# Recognition of the FliL strand surface by a minibinder

The binder covers a surface of the bacterial flagellar protein FliL that is built mainly from β-strands. The target's C-terminal strand offers backbone groups for hydrogen bonding, a largely nonpolar patch spreads across the neighbouring strands, and loops and short helical segments line the rim.

The target sequence is: MRHIAQRLVFVVAALAPCWPAAVPARAEDAPKAKKAPEHKITQSKSYSSVDPIYTTIVADNRAAGMLMVGVGLDVPDDKLHAEVDRSMPVLRDAYVRNLMAFTANAVRTDEQPDVAMIADRLQAVTDRALKRKGARVLLAQVAIQVK

The starting minibinder, of 94 residues, is: EVFRFDSLEEAIEFLKEKFKDVDFDEEELIKFLSLLFKSSGDGSFEVELPNYDDYGPVSIRVGNNILYFAIYPDGEFVPGGEEYREKLLEFFKQ

Backbone model:
């Protein structure tokens, strides 16, 4: 439980869609064409996307499947965000190496992957590469194809 | 807890009802579920929710294809866009 709550981060996901001042009072001026806010974290100025990472699942010395990991970064501090964008190739390479190791040791096609552990590992890699905290890993999805 | 459905429509309605209090992008959810269903060819939808009522990873299995995704409090659901969905479709076709 704690791992999932930490990585999914109700606290961090409150990236302020409701914390700025209230919307204008006129309800009829509100866009009635939509029931949900158009605001998405992936459209936020603080967000950086990472190209998907693919790894091979091995069982009994054979390729048993494939893993695809979608991840993004939420970086509220503008200065750190610029550093993250400049460092993206290094970060992605570190993610690839970490996920290759994780996949080889901890992912099986007949068991659900530990997505909380994936998020924890990528957060640790991010913090280490940046030598500070402040870039939040958002684990968008994990996909498995069994071969 | 795991739930089973025999059709895409049933899975969509279940997820919309389960997350009705979350302001998320239903159109993106429908697109990803449709993609998963088309890419797997056949099979029932198995949906696993977190063991708690907090937001968290949801898994959906159709045949040999498994998708885990997260729903955030502000409704954000995946790094979106047609290009990313195309990459996922290509991945599931392999």

All structures and effects described here are predicted, and none rests on a binding measurement. Each design is made from the best one so far, called the baseline, and is compared with it. Substitutions always refer to the binder.

## The pairing strand and the loop beyond it

The binder's fourth strand runs alongside the target's C-terminal strand. The first design combines Y68R, in this pairing strand, with V78I in the following loop. Binder Y68 lies against target Q112, P113, V115 and V142 and shares a backbone hydrogen bond with V142, while binder V78 grazes target T42, A140 and Q141.

Predicted affinity goes down, and the starting design remains the baseline. Binder R68 keeps the backbone bond and the V115 contact and hydrogen-bonds to Q112, but it no longer packs against P113 or V142. Binder I78 just reaches Q141. Lost nonpolar packing is a plausible cost, although the two effects cannot be separated.

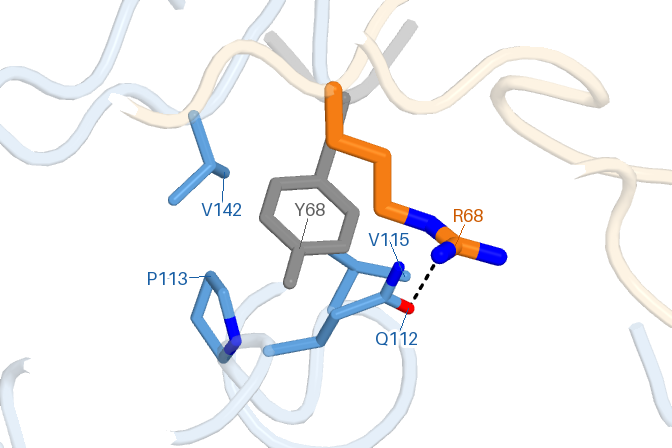
Y68R is shown with target Q112, P113, V115 and V142, with the old side chain gray, the new one orange and the target residues blue. Throughout, dashed lines are the polar contacts of just the one model drawn; the text follows the consensus of the predictions, so the two can differ.

The next design carries F19Y in the first helix, N51E in a loop and A70V in the pairing strand. Of the original residues, only A70 meets the target, brushing L8. Set against the baseline, the variant is predicted to bind better, and all three substitutions are kept. Binder V70 lightly touches target V115 and L139, while Y19 and E51 make no lasting contact. Valine suits a β-strand and may steady this one, but the gain belongs to the group.

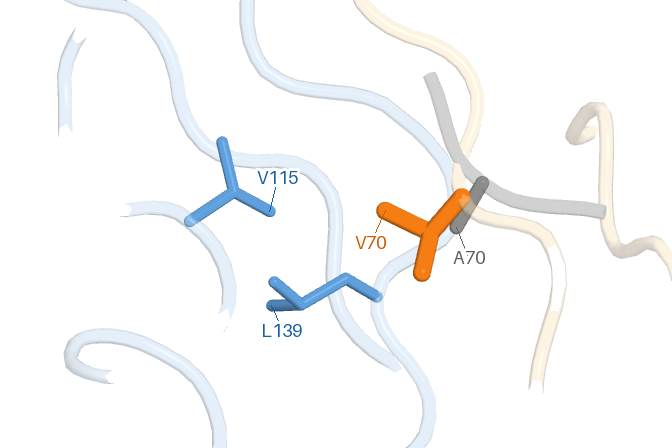
A70V is shown near target V115 and L139, with the old binder laid onto the new pose.

N65V and Y72L alter opposite ends of the strand. Binder N65 skims target I144 and Q145, whereas Y72, just into the loop, rests on target L138 and hydrogen-bonds to the backbone of L139. The pair appears highly detrimental to predicted binding and is dropped. No reliable pose emerges. Removing the tyrosine's ring and hydroxyl may release an anchor, though N65V could contribute.

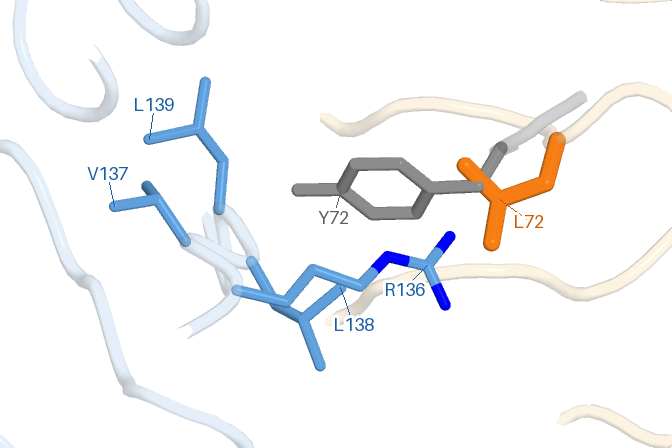
Y72L is overlaid on the earlier pose beside target R136, V137, L138 and L139.

## The third helix and the adjoining strands

V22Y, P57F and L88Y come together. Binder V22 has no stable target contact, P57 in the third strand sits against target V115, and L88 in the third helix rests on target M68. The variant's computed affinity is lower than that of the baseline, which stays in place.

Binder F57 adds contact with target Q112, and Y88 reaches A143 and Q141, hydrogen-bonding to the latter. The pose shifts, however, and binder I66 and Y84 lose their packing on target I144 and Q141, respectively. The larger rings may win local contacts at the expense of the overall fit.

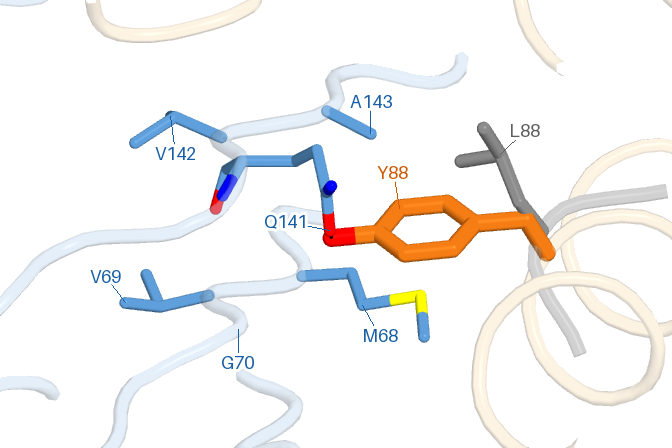
L88Y is shown with target M68, Q141 and A143, with the old binder laid onto the new pose.

Another design joins K20R, V70T and F91M. Binder K20 makes no steady contact, and V70 lightly meets target V115 and L139. Binder F91, in the third helix, nestles among target Y54, M66, L67, M68, A143, I144 and Q145. Against the target, this form is predicted to perform far worse than the baseline and is discarded. It yields no dependable pose. Flexible methionine may fill the patch less well than a flat ring, although the added polarity at binder position 70 could also matter.

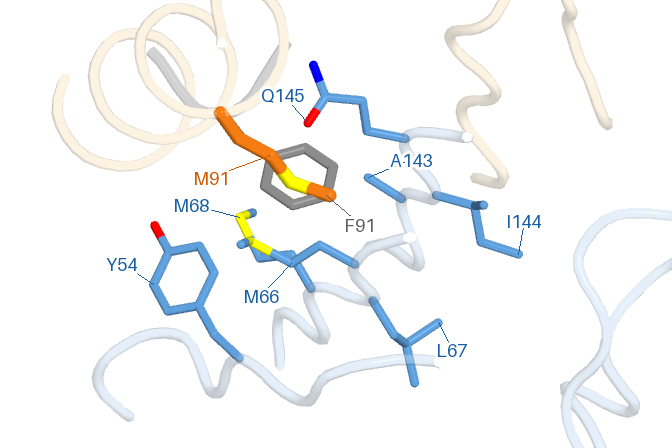
F91M is shown among target Y54, M66, L67, M68, A143, I144 and Q145.

Y68F, made alone, removes the hydroxyl from a ring that now contacts target Q112, P113, V115, V142 and I144. Predicted affinity stays about the same, and the baseline keeps its tyrosine. In a shifted pose, F68 retains the backbone bond to V142 and all the packing except that on I144. The hydroxyl therefore seems to contribute little.

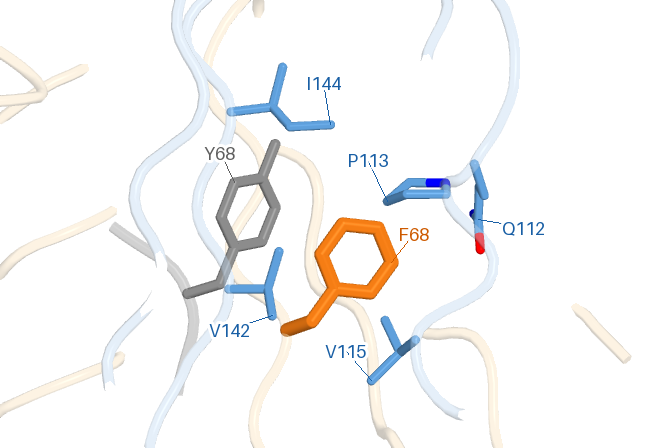
Y68F is shown with target Q112, P113, V115, V142 and I144.

K16R, I66V and F91Y are tried together. Binder K16 has no regular target partner, I66 packs against target I144 and pairs with its backbone, and F91 occupies the patch around target M66 and M68. Relative to the baseline, the modelled binding is far worse, and nothing is kept. The complex cannot be placed with confidence. A hydroxyl may be hard to bury in the patch, and the shorter valine may also weaken packing along the strand.

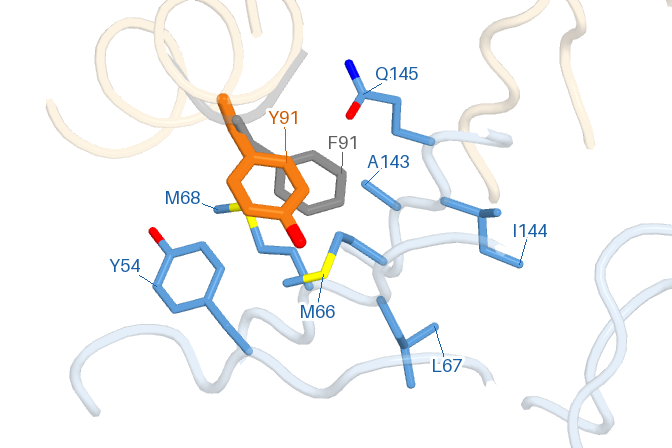
F91Y is overlaid on the earlier pose among target Y54, M66, M68, A143 and their neighbours.

L67D changes only a pairing-strand leucine that leans on target Q141. It appears severely detrimental to predicted binding and is rejected. No trustworthy pose is found. Aspartate is charged and a poor strand former, so it probably both removes packing and unsettles the segment that pairs with the target.

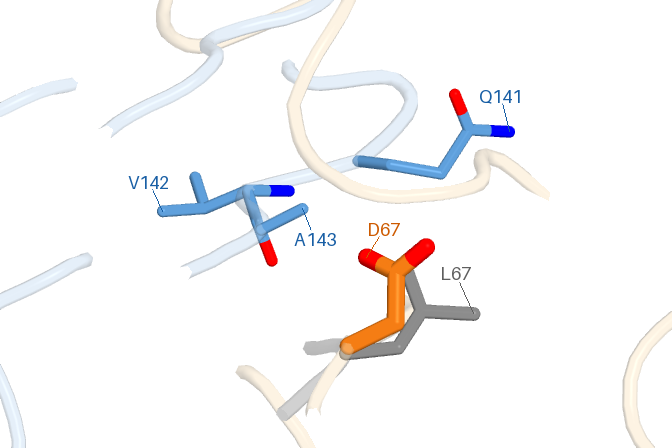
Binder L67D is overlaid on the earlier pose beside target Q141, V142 and A143.

## Loops at the rim

K18R in the first helix accompanies P79E in the loop before the third helix. Binder K18 has no persistent contact, while P79 makes a backbone hydrogen bond to target Q141. This variant's expected affinity is higher than the baseline's, and both substitutions are carried forward.

The pose shifts, and E79 lies against target K40 and T42, hydrogen-bonding to T42. Binder V78 gains packing on target L139, binder Y84 loses it on Q141, and R18 still makes no steady contact. A carboxylate suits a rim bearing lysine and threonine, which makes P79E the likelier contributor, though it is not tested alone.

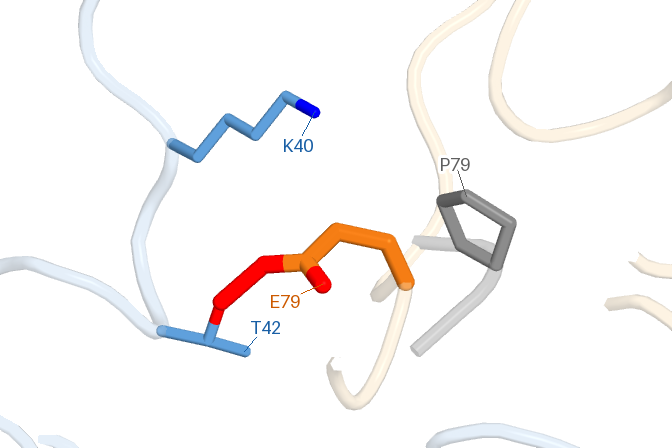
P79E is shown with target K40 and T42, with the old binder laid onto the new pose.

D54L replaces a loop aspartate that has no lasting contact with the target. The leucine form is predicted to perform worse than the baseline and is set aside. L54 finds no steady partner either, but the pose moves, so that binder V78 leaves target L139 and binder Y84 returns to Q141. Contacts at position 54 do not explain the loss.

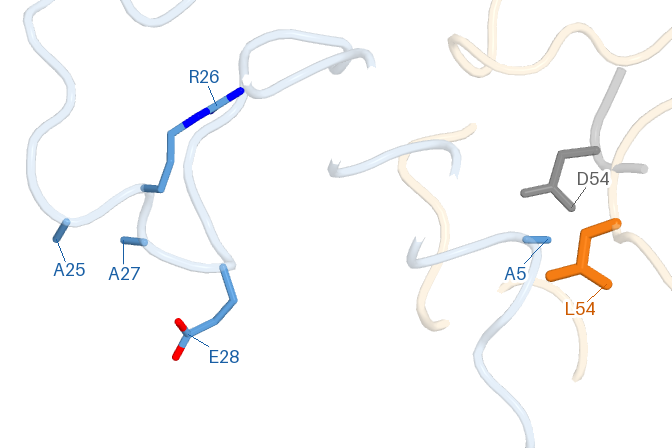
D54L is shown with target A5, A25, R26, A27 and E28.

## The contact face of the third helix

F91R, on its own, replaces the ring seated among target Y54, M66, L67, M68, A143, I144 and Q145. Predicted affinity falls steeply, and phenylalanine stays. No credible pose remains. This design isolates position 91 and suggests that the largely nonpolar patch cannot accommodate a long, charged side chain in place of the ring.

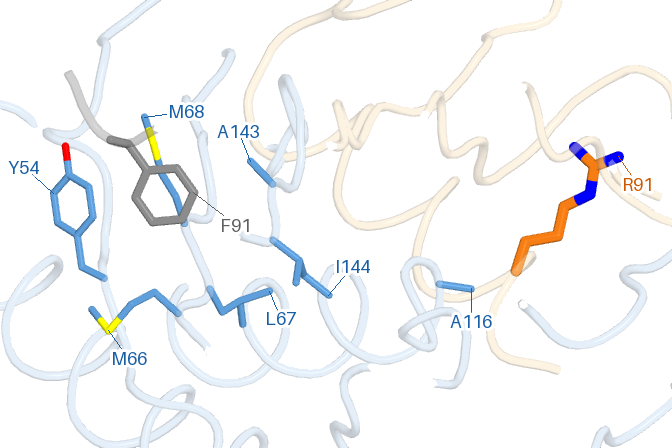
F91R is overlaid on the earlier pose among target Y54, M66, L67, M68, A143 and I144.

D54E is paired with Y84W. Binder D54 lacks a stable contact, while Y84 covers target P52, M68 and G70. Compared with the baseline, computed binding is worse, and neither substitution is retained. W84 keeps those partners and adds packing and a hydrogen bond with target Q141. As the pose shifts, though, binder I66, L67 and F69 lose their packing on target I144, A143 and Q141, respectively. The bulkier indole may disturb the pairing strand's fit, but an effect of D54E cannot be excluded.

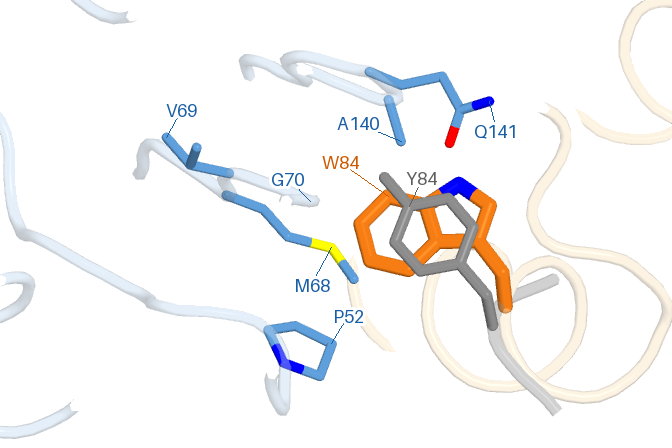
Y84W is shown with target P52, M68, G70 and Q141.

D54S, F91Y and Q94S change the same loop aspartate, the ring in the nonpolar patch and a terminal glutamine that grazes target Q145. The combination appears strongly detrimental to modelled binding and is dropped. Its pose is unresolved. Both designs containing F91Y fare badly with different companions, which strengthens the inference that the hydroxyl is unwelcome.

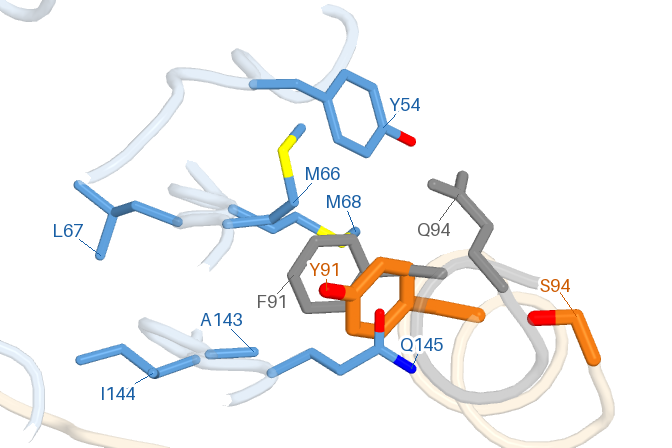
F91Y and Q94S are overlaid on the earlier pose near target Y54, M66, M68, A143 and Q145.

## The outer strands and the helix end

R18Q and E48M replace an arginine with no steady target contact and a second-strand glutamate that hydrogen-bonds to target Q112. The variant's predicted affinity is similar to the baseline's, so R18 and E48 remain. The pose shifts, and M48 only brushes Q112. The hydrogen bond seems dispensable, perhaps because water can satisfy these groups equally well.

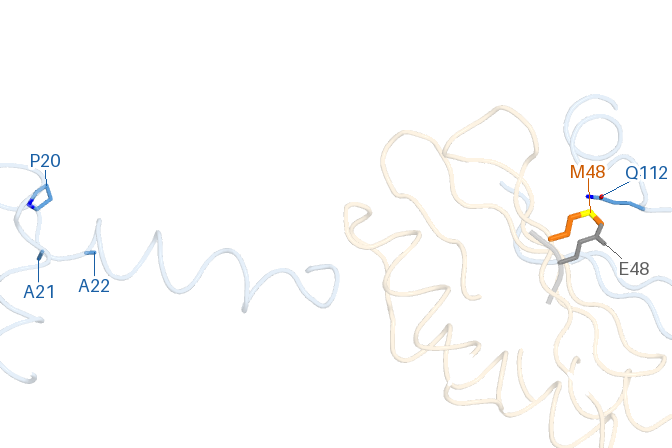
E48M is shown with target Q112, P20, A21 and A22.

D25E, S59P and L88F follow. Binder D25 and S59 make only glancing contact with target K40 and Q112, respectively, and L88 rests on target M68. Against the target, this form is expected to perform far worse than the baseline and is not kept. No pose can be assigned reliably. Proline removes a backbone hydrogen-bond donor from the third strand and may distort it, while a ring at position 88 may crowd the interface.

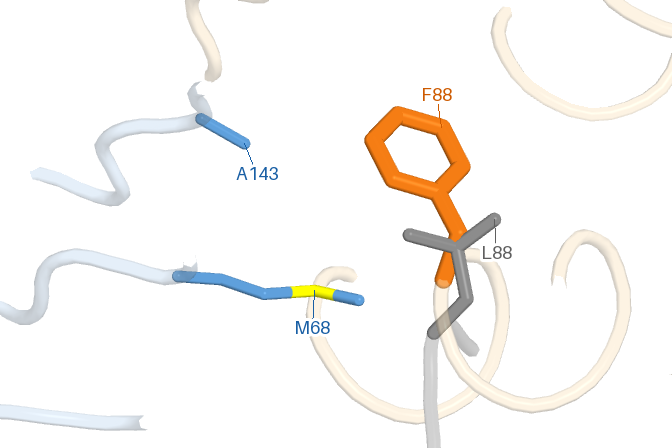
L88F is shown with target M68 and A143.

E46M and P50V, at positions without steady target contacts, are combined with F92I. Binder F92 lies on target A143 and makes a backbone hydrogen bond to Q145. Predicted affinity drops sharply, leaving the baseline unchanged.

Neither I92 nor M46 holds a target contact, and V50 just reaches target Q112. In the shifted pose, binder F91 takes up a backbone bond to Q145 and L88 meets Q141, but binder N64 loses its backbone pairing and packing with target V146, and I66 stops packing on I144. The F92 ring may help to seat this end of the interface, although its role is not isolated.

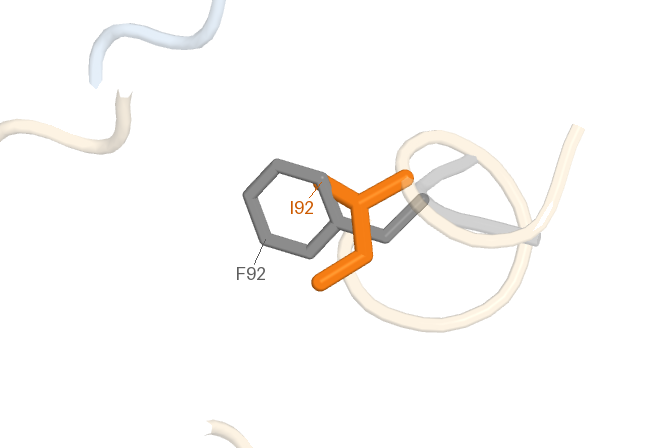
F92I is shown with the old binder laid onto the new pose and no target residue close enough to draw.

## Side chains flanking the paired strands

D21L, F91V and K93V alter a loop residue with no regular contact, the ring on the patch around target M66 and M68, and a lysine that skims target Q145. Next to the baseline, predicted binding is far worse, and the design is discarded. It gives no convincing pose. Valine is probably too short to span the patch, and two β-branched residues may also weaken the helix.

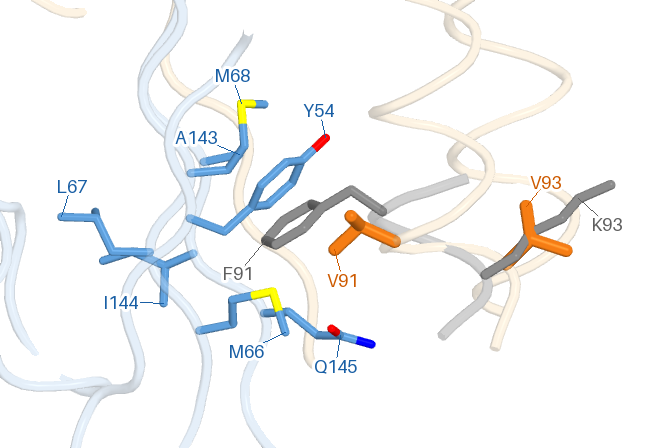
F91V and K93V are shown near target Y54, M66, M68, A143 and Q145.

Y68I is made alone. In this baseline, the tyrosine contacts target Q112, P113, V142 and I144 and pairs with the backbone of V142. The substitution appears beneficial to predicted binding and is kept.

Binder I68 preserves the backbone bond and packs against P113, V115 and V142. The pose shifts, restoring the contact of binder Y84 with target Q141. Binder E28 loses a salt bridge to target K40, and binder L67 and F69 lose packing on A143 and Q141. A compact, strand-favoring hydrophobe seems to fit this site better than either aromatic ring or arginine.

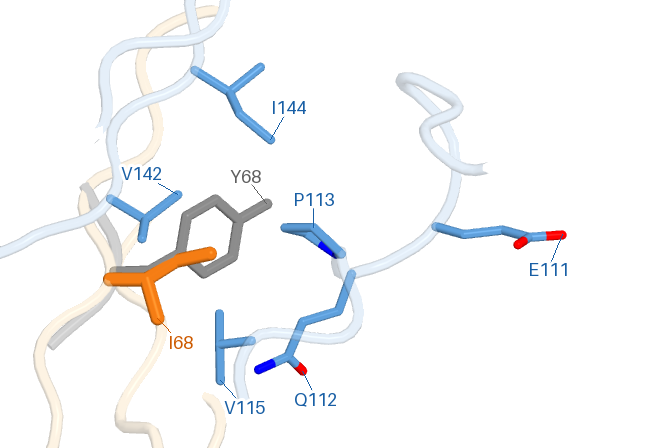
Y68I is shown with target Q112, P113, V115, V142 and I144.

## The interface as a whole

The best design carries K18R, F19Y, N51E, Y68I, A70V and P79E. It is predicted to bind far better than the starting design, and its interface is modelled with confidence.

Its sequence is: EVFRFDSLEEAIEFLKERYKDVDFDEEELIKFLSLLFKSSGDGSFEVELPEYDDYGPVSIRVGNNILIFVIYPDGEFVEGGEEYREKLLEFFKQ

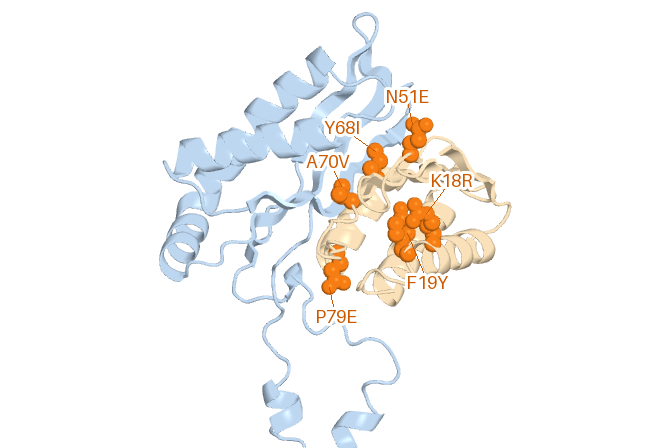
The whole final complex shows the target in pale blue and the binder in pale orange, with side chains that differ from the start as orange spheres.

The predictions favor a binder that extends the target's sheet, with binder N64, I66 and I68 pairing through their backbones with target V146, I144 and V142. Nonpolar side chains suit this strand: leucine at 67, isoleucine at 68 and, less certainly, valine at 70. On the third helix, they favor phenylalanine at 91 for the patch around target Y54, M66 and M68, supported by binder F92 on target A143, L88 on M68 and Y84 on P52. At the rim, binder Y72 and V78 cover target L138 and L139, while acidic side chains at binder positions 25 and 79 form salt bridges with target K40.

The clearest things to avoid are aspartate at binder position 67 and arginine at 91. Every other replacement of F91 also fares badly, though always alongside other substitutions. With the same caveat, the predictions disfavor larger side chains at 57, 84 and 88, proline at 59, and loss of the rings at 72 and 92. Aspartate is best left at 54, for reasons the contacts do not reveal. Overall, they favor a snug nonpolar fit beside the paired strands, with charged groups kept at the rim.